# Reshaping a minibinder against bacterioferritin

The target is bacterioferritin from an unclassified member of the Actinomycetota.

Target sequence: MKGDARVIDELNARLAEELTAISQYFVHAEECEDWHYDRLSEAIKKRSIDEMKHAEKLIERILYLEGRPIVSELNPMHIADTVPKMHANDLDKEIDGVKGYNASIRVCVEARDEGTKVLLEEILAAEEEHIDWLEAQLTQIEQMGLEVYLAEQIG

Starting binder: DDDDRKDDIEWMAWFIALMLNGSDPPAARKKRKLSSKEARDLLKRYGLNADSPRSQLIVMFLKYLLKLMEEKDDKKKKKKKKKQ

A model of the two together, with the target as the first chain:
């Protein structure tokens, strides 16, 4: 089916951010593993894999609309060197992602592309689950202190 | 748990294939299975020339994929010993 060019552009913008998130979270998870925070590393890698599922759905939709998926470019990553800053940077990424999905959903409404709108709403809901988890991590660090939090992350 | 690890292996292989294609990837639609031999061969090729941020990421993903495959194989060995 030939899709609206504005919708295909929005799908590619969301895809670039998903590919960026996959990579940023994976680098953070590898840093956690290097410090032997194995429980935290595994949790972050699972979230990176969840972003892969979002990217795959975006690619499928672009191809269905006869668009060209753009997978060669990443947006800037924000890699941290401490666990609290990793969570803060990842939370900022997720919040910016939600803003992007909301804007892309408005473009789908304007283009009368209900099928793409529904897909983006499903991904948006999943991104809000990631925000909830990240906010919980930062809250736990504030409530129990960093050393106690990190001790629970050793596998 | 074994099913979760298998799914992770398939997703990692899919993403590695996506990153390797670099532009217009029709093959990115399908999950791809990699043998541990194929993954080691790719790691050797990309590890020798990991000059770009993209190739460095591919090497990092390949190392994790191989770790998951080894953990799966170790679980099979332990289950086989318990049945003996």
């Amino acid at each position: 089916m030939k899709g609206d060019a504005r919708v295909i552009d929005e799908l590619n913008a969301r895809l670039a951010e998903e590919l960026t998130a996959i990579s940023q979270y994976f680098v953070h998870a590898e840093e956690c593993e290097d410090w032997h925070y194995d429980r935290l590393s595994e949790a972050i890698k699972k979230r990176s894999i969840d972003e892969m599922k979002h990217a795959e759905k975006l690619i499928e939709r672009i191809l269905y609309l006869e668009g060209r998926p753009i997978v060669s470019e990443l947006n800037p990553m924000h890699i941290a060197d401490t666990v609290p800053k990793m969570h803060a940077n990842d939370l900022d990424k997720e919040i910016d992602g939600v803003k992007g999905y909301n804007a892309s959903i408005r473009v789908c409404v304007e283009a009368r592309d209900e099928g793409t709108k529904v897909l983006l709403e499903e991904i948006l809901a999943a991104e809000e689950e990631h925000i909830d988890w990240l906010e919980a991590q930062l809250t736990q660090i504030e409530q129990m202190g960093l050393e106690v939090y990190l001790a629970e992350q050793i596998g | 748990d074994d099913d979760d690890r298998k799914d992770d292996i398939e997703w990692m292989a899919w993403f590695i294939a996506l990153m390797l294609n670099g532009s217009d990837p029709p093959a990115a639609r399908k999950k791809r299975k990699l043998s541990s031999k194929e993954a080691r061969d790719l790691l050797k090729r990309y590890g020798l020339n990991a000059d770009s941020p993209r190739s460095q990421l591919i090497v990092m993903f390949l190392k994790y994929l191989l770790k998951l495959m080894e953990e799966k194989d170790d679980k099979k060995k332990k289950k086989k010993k318990k049945k003996q």

All structures and binding effects described here come from computer prediction, not laboratory measurement.

## The fourth helix and the target's Phe26

Q: Is a binder with phenylalanine in place of both Leu18 and Tyr64, tyrosine in place of Phe61 and proline in place of Lys67 better, worse or the same as the starting design?

A: Far worse, by prediction, so the start remains the parent sequence, the best design so far and the base for each step. In it, Leu18 rests against the target's Ile59 and Val71, Phe61 and Tyr64 share the target's Phe26, and Lys67 forms a salt bridge with target Glu33. The variant cannot be placed reliably, so its contacts offer no explanation, although proline often disrupts a helix.

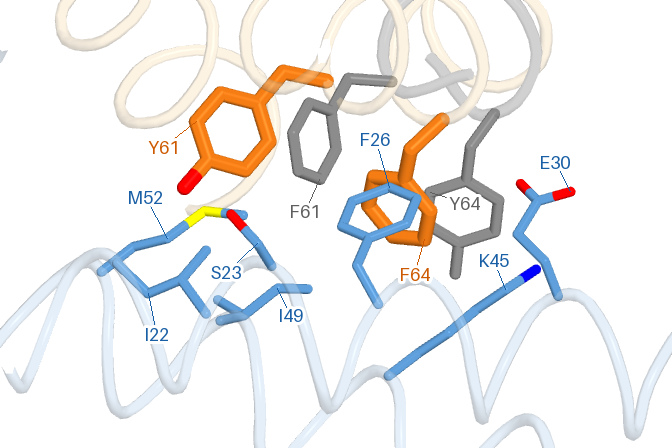
Phenylalanine in place of Tyr64 and tyrosine in place of Phe61, with old side chains gray, new ones orange and target residues, including Ile22 and Phe26, blue. Here and below, any dashes link polar atoms that lie close in one sampled model; the description keeps to bonds found in a majority of the models.

Q: Will alanine in place of Pro26 and glutamine in place of Tyr64 let the binder engage the target more strongly?

A: Yes, more strongly in the model, and both changes enter the parent sequence. Tyr64 lay against the target's Phe26 and Lys45; glutamine keeps Phe26, reaches Glu30 and hydrogen-bonds to Glu33. An amide may suit this acidic patch, but Ala26 also grazes target Leu63, where proline had no lasting contact, so the credit cannot be assigned.

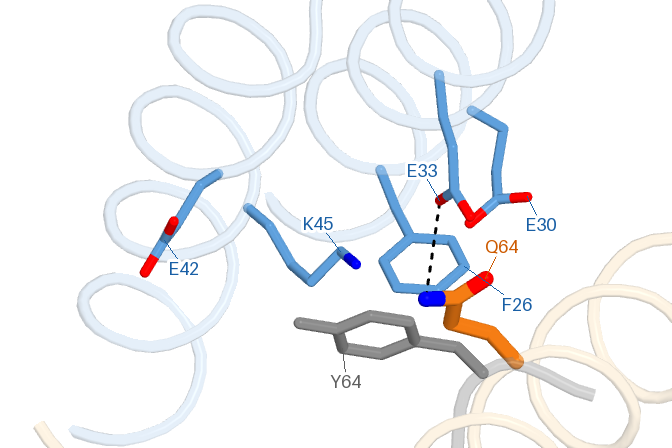
Glutamine in place of Tyr64, near the target's Phe26, Glu30 and Glu33.

## The first two helices and nearby loops

Q: Suppose the binder takes isoleucine in place of Asp8 and lysine in place of Arg32. What happens to its binding?

A: It is predicted to weaken greatly, and the parent sequence stays. Asp8 paired with the target's Lys46, and Arg32 with its Glu56. Both salt bridges vanish: isoleucine leans on target Ile49, while lysine, though still positive, finds no stable partner. Either loss could be responsible.

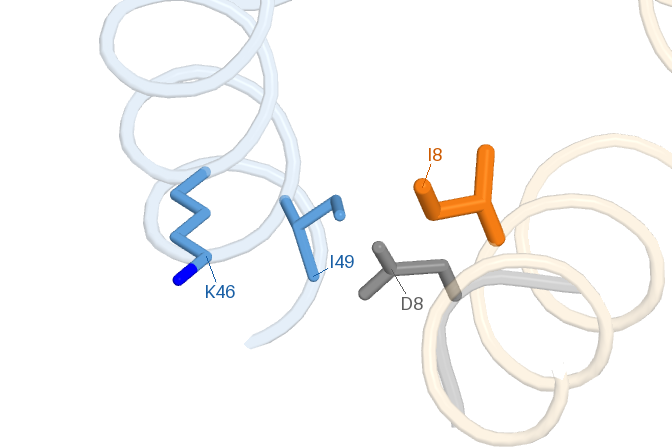
Isoleucine in place of Asp8, near the target's Lys46 and Ile49.

Q: Could proline in place of Gly22 and leucine in place of Arg29 give the binder a tighter hold?

A: Yes, a tighter hold is predicted, and both carry forward. Glycine only brushed the target's Val71, whereas proline sits against Val71 and Ser72. Leucine keeps arginine's contact with target Glu60 and adds Ile59. The binder's Arg54 also gains packing and a backbone hydrogen bond at target Ser72. A stiffer loop and extra nonpolar contact may both help.

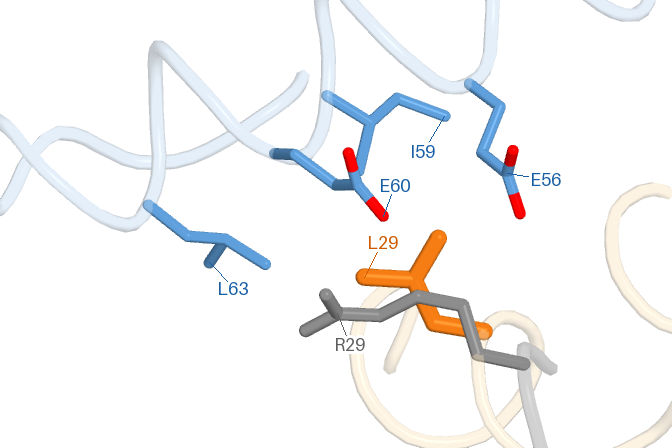
Leucine in place of Arg29, near the target's Ile59 and Glu60.

Q: Are phenylalanine in place of Trp11 and serine in place of Pro22 tolerated without loss of predicted affinity?

A: No, computed affinity falls, and neither is kept. The smaller ring retains the target's Met52, Lys53 and Glu56 but misses Ile49. Serine merely skims target Val71, and the binder's Arg54 lets go of target Ser72. This undoes contacts gained in the previous step, though either change could carry the cost.

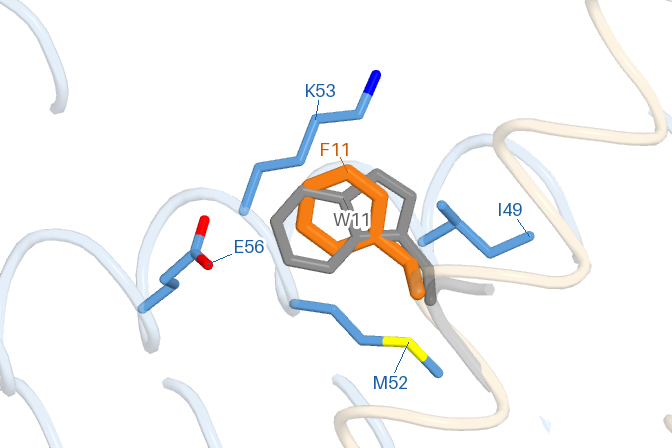
Phenylalanine in place of Trp11, near the target's Ile49, Met52, Lys53 and Glu56.

Q: How does binding shift if the binder takes on phenylalanine in place of Trp14 and valine in place of Met60?

A: It is expected to stay about level, and the parent sequence stands. Trp14 covered the target's Met52, Ala55, Glu56 and Ile59; phenylalanine keeps only Glu56. Valine holds target Phe26 but gives up Val27 and Glu30, while the binder's Phe15 picks up target Leu19. The lost contacts seem either dispensable or compensated.

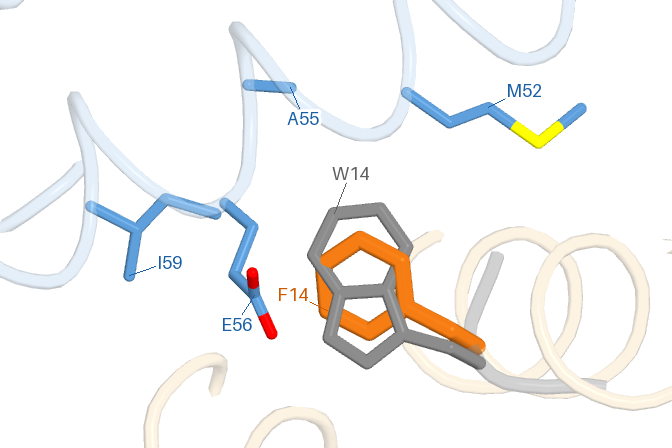
Phenylalanine in place of Trp14, near the target's Met52, Ala55, Glu56 and Ile59.

Q: With isoleucine in place of Arg5, alanine in place of Trp11, phenylalanine in place of Trp14 and glutamate in place of Lys37, is the binder better, worse or the same?

A: About the same in the prediction, so nothing is adopted. Positions 5 and 37 have no lasting target contact before or after. Of the tryptophans' broad footprint on the target, Ala11 keeps just Lys53 and Phe14 just Glu56. Neighbours may compensate: the binder's Asp8 gains a salt bridge to target Lys53, and its Met12 moves from target Phe26 to Ile49 and Met52.

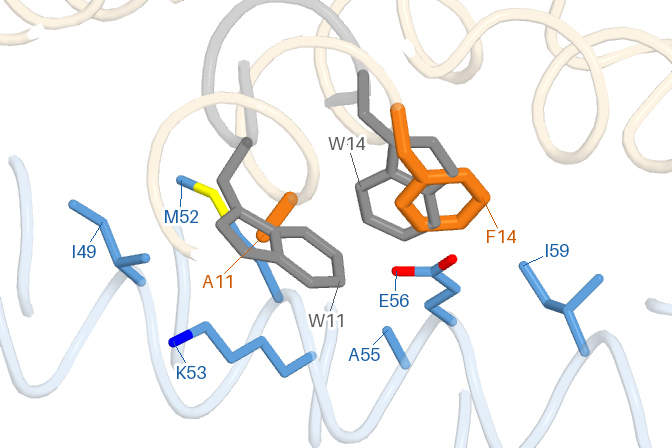
Phenylalanine in place of Trp14 and alanine in place of Trp11, near the target's Met52, Lys53 and Glu56.

## The hydrophobic centre and its surroundings

Q: Will phenylalanine in place of Arg5 and glutamine in place of Leu18 let the binder engage more strongly?

A: No, far less strongly in the model, and both are dropped. The variant has no dependable bound position. Arg5 had no stable target partner, whereas Leu18 met the target's Ile59 and Val71, so a polar amide on that greasy patch is the likelier cause.

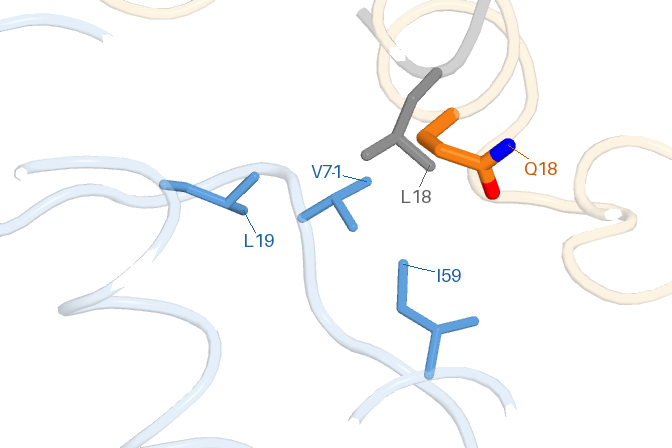
Glutamine in place of Leu18, near the target's Leu19, Ile59 and Val71.

Q: Suppose we put arginine in place of Leu18 and glutamine in place of Phe61. What happens to binding?

A: It is predicted to weaken sharply, leaving the parent sequence as it is. Again the bound arrangement is uncertain. Leu18 touched the target's Ile59 and Val71, and Phe61 its Ile22, Phe26 and Met52. Burying charged or polar groups against such surfaces is usually costly, which may be the trouble here.

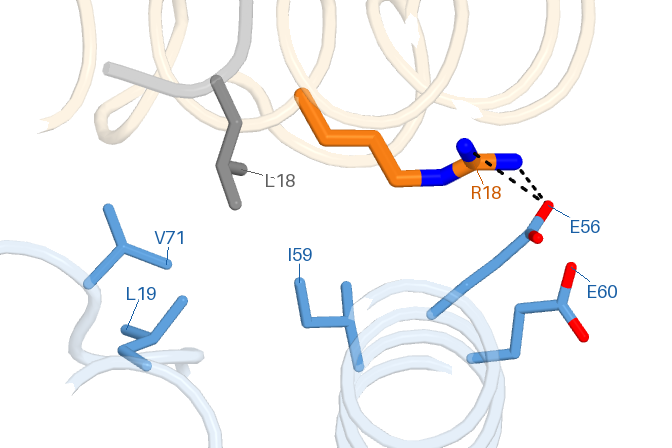
Arginine in place of Leu18, near the target's Leu19, Ile59 and Val71.

Q: Could leucine in place of Asp2 and tyrosine in place of Phe61 tighten the binder's hold?

A: No, the modelled hold is looser, and the pair is set aside. Position 2 makes no regular contact either way. Tyrosine preserves phenylalanine's packing and adds a hydrogen bond to the backbone of target Ile22, but the binder's Arg54 loses target Ser72. The new bond may not repay the cost of taking a hydroxyl out of water.

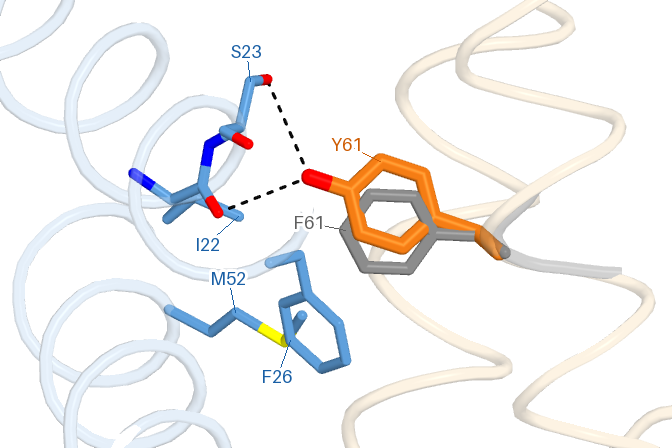
Tyrosine in place of Phe61, near the target's Ile22, Phe26 and Met52.

Q: Does the binder tolerate phenylalanine in place of Trp14, glutamine in place of Met69, glutamate in place of Lys75 and asparagine in place of Lys82?

A: Yes, and predicted affinity even improves, so all four join the parent sequence. Phe14 keeps the target's Glu56 while shedding Met52, Ala55 and Ile59. The other three positions, on the fourth helix, have no sustained target contact before or after. The contacts do not explain the gain, and Phe14 has already appeared in two steps that came out about level.

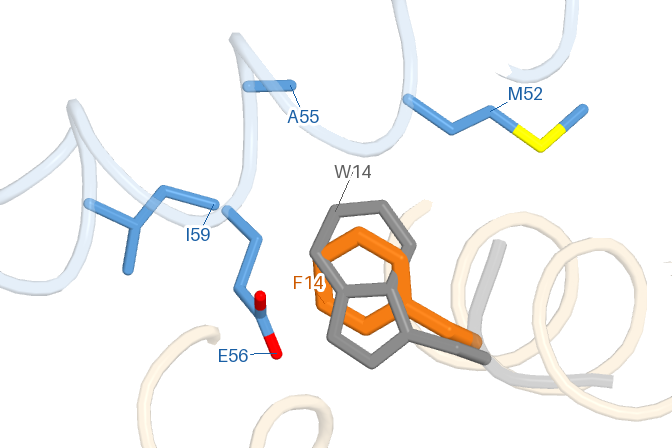
Phenylalanine in place of Trp14, beside the target's Met52, Glu56 and Ile59.

Q: How does binding shift with lysine in place of Glu38 and isoleucine in place of Leu62?

A: Hardly at all, by prediction, and neither is retained. Neither binder position engages the target with its old or new side chain, which probably explains why even a charge reversal matters so little.

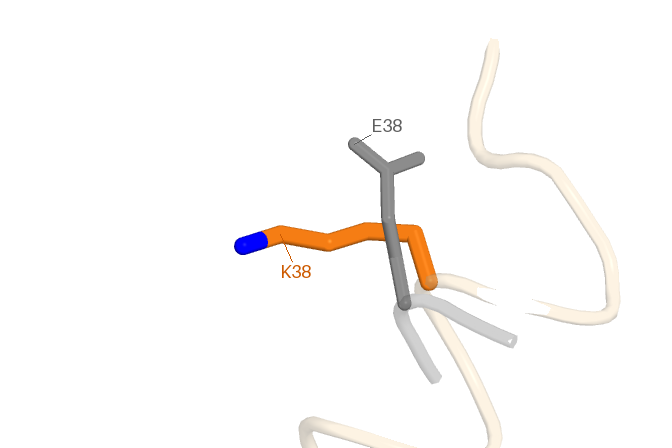
Lysine in place of Glu38, with no target residue close enough to draw.

Q: Is a variant with phenylalanine in place of Leu18, leucine in place of Phe61, threonine in place of Gln64 and alanine in place of Lys67 better, worse or the same as the parent sequence?

A: Far worse in the model, so it is discarded. The changes disturb residues that met the target at Ile59 and Val71 (Leu18), Phe26 and Met52 (Phe61), Phe26 again (Gln64) and Glu33 (Lys67). Alanine cannot form the Glu33 salt bridge, but with several changes and no trustworthy complex, the cause remains open.

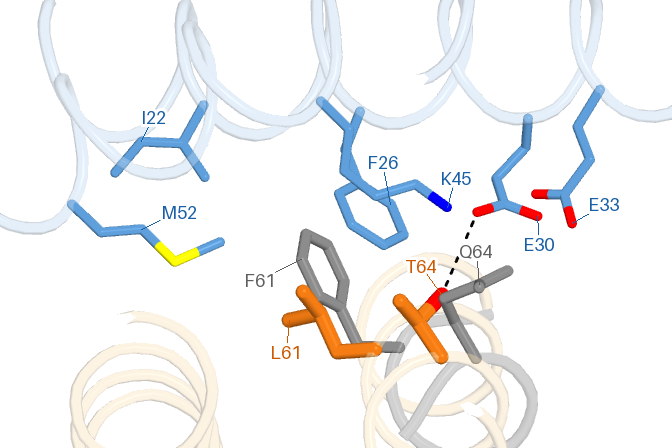
Threonine in place of Gln64 and leucine in place of Phe61, near the target's Phe26, Glu33 and Met52.

Q: Will lysine in place of both Glu38 and Glu70 let the binder engage more strongly?

A: No, about as strongly according to the prediction, and the parent sequence is unchanged. Neither the glutamates nor the lysines make persistent contact with the target, so the added positive charge appears to have nothing to pair with.

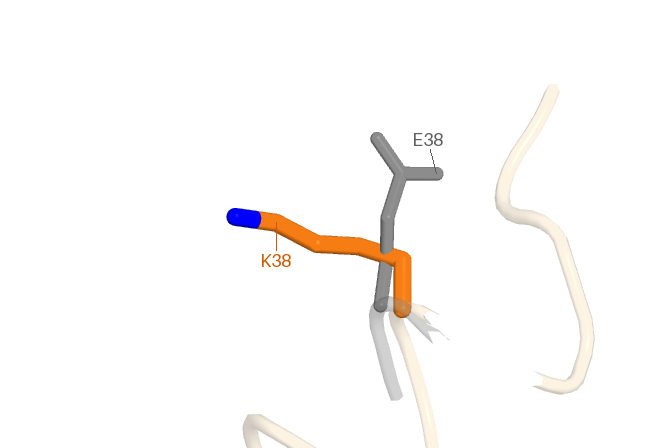
Lysine in place of Glu38, with no target residue within drawing range.

## Polar contacts and the packing beside them

Q: Suppose the binder carries glutamine in place of Arg54 and arginine in place of Gln64. What happens to its binding?

A: Little difference is predicted, and neither carries forward. Gln54 loses arginine's hydrogen bonds to the backbone of the target's Val71 and Ser72, and the binder's Pro22 slips off Val71. Arg64 keeps target Phe26 while adding contact with Glu33 and a salt bridge to Glu30. A loss at one site may offset a gain at the other.

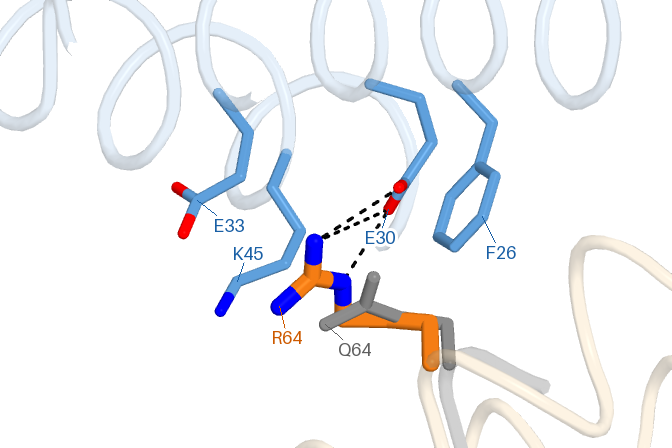
Arginine in place of Gln64, near the target's Phe26, Glu30 and Glu33.

Q: Could leucine in place of Asp8, methionine in place of Phe14, phenylalanine in place of Arg54 and arginine in place of Lys67 give a tighter hold?

A: No, the computed hold is much looser, and the parent sequence stays. Leu8 keeps the target's Ile49 but cannot pair with Lys46. Met14 only grazes target Met52 and Glu56, and Phe54 trades the backbone hydrogen bonds for a faint touch on target Leu74. Arg67 preserves the bridge to target Glu33 but lies near the target's positive Lys45. Several costs may be adding up.

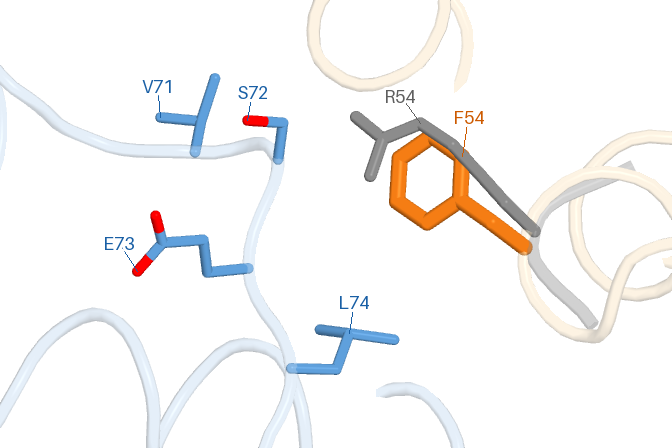
Phenylalanine in place of Arg54, near the target's Val71, Ser72 and Leu74.

Q: Are phenylalanine in place of Leu18 and tyrosine in place of Phe61 tolerated?

A: No, much of the predicted affinity is lost, and both are rejected. Phe18 adds target Leu19 to leucine's contacts, but the binder's Pro25 comes away from target Val71. Tyr61 keeps target Phe26 and hydrogen-bonds to Ser23, yet loses Met52. Tyr61 came with a milder loss when Leu18 was intact, so crowding at position 18 may contribute, although that step had a different parent sequence and companion change.

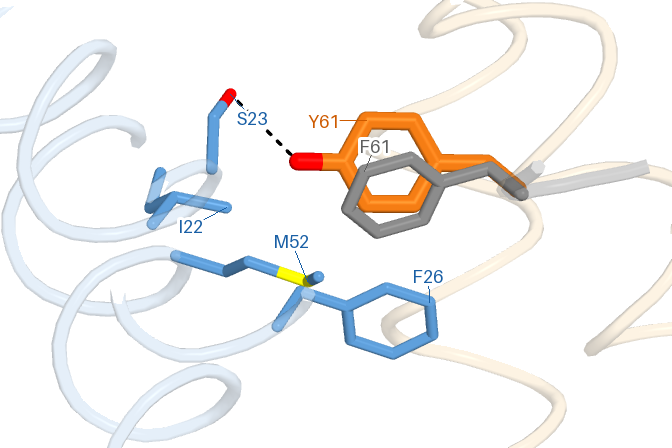
Tyrosine in place of Phe61, near the target's Ser23, Phe26 and Met52.

Q: How does binding shift if the binder takes on lysine in place of Arg32 and isoleucine in place of Gln64?

A: It is expected to weaken greatly, and neither is kept. Isoleucine retains target Phe26 and adds Glu30, but lysine again fails to reproduce arginine's salt bridge with target Glu56. The binder's Asp8 also loses target Lys46, and its Met60 loses Glu30. Both steps containing Lys32 fare badly, suggesting that arginine's reach and forked tip matter, though neither isolates it.

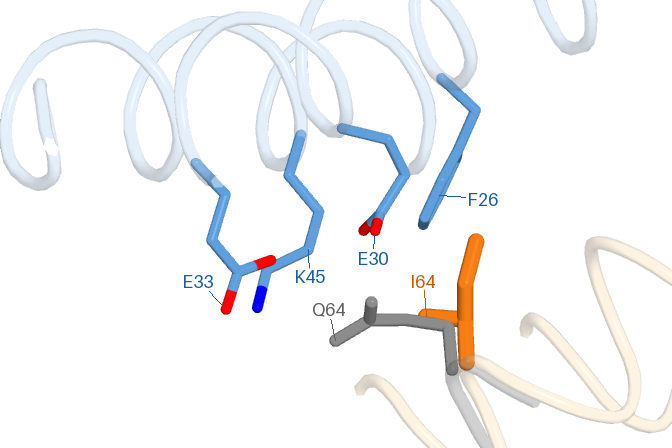
Isoleucine in place of Gln64, near the target's Phe26, Glu30 and Glu33.

## The whole interface

The best design overall is predicted to bind far better than the start. It combines the changes of three steps: Ala26 and Gln64, then Pro22 and Leu29, then Phe14, Gln69, Glu75 and Asn82.

Final binder: DDDDRKDDIEWMAFFIALMLNPSDPAAALKKRKLSSKEARDLLKRYGLNADSPRSQLIVMFLKQLLKLQEEKDDEKKKKKKNKQ

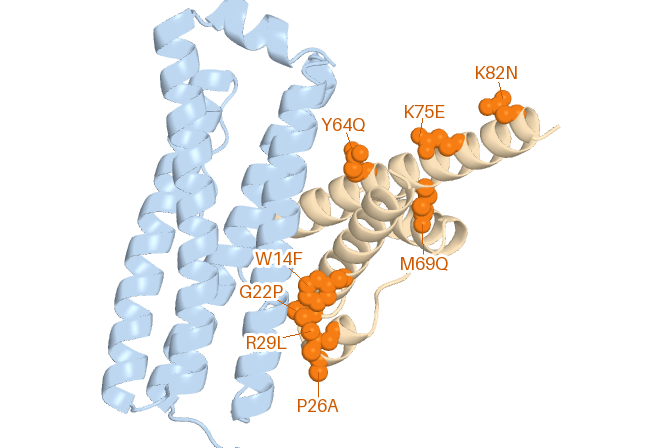
The final complex, with the target pale blue, the binder pale orange and side chains that differ from the start as orange spheres.

The predictions favor a hydrophobic centre with closely fitting side chains: leucine at binder position 18 against the target's Ile59 and Val71, and phenylalanine at 61 against its Phe26 and Met52. The binder's Trp11, Phe15 and Met60 extend this surface, although smaller residues at 11, 14 and 60 are accepted in some combinations. Proline at 22 and leucine at 29 are favored as a pair, reaching the target's Val71–Ser72 loop and Ile59.

Around that centre, the predictions favor matched charges: the binder's Asp8 with target Lys46, Arg32 with target Glu56, and Lys67 with target Glu33. Position 64 seems to suit a long polar side chain, such as glutamine or arginine. Arg54 hydrogen-bonds to the target's loop backbone, though glutamine there is tolerated alongside Arg64.

The changes to avoid, judging from combinations that fare poorly in the model, are polar or aromatic residues at binder position 18, tyrosine, glutamine or leucine at 61, nonpolar residues at 8, and lysine at 32.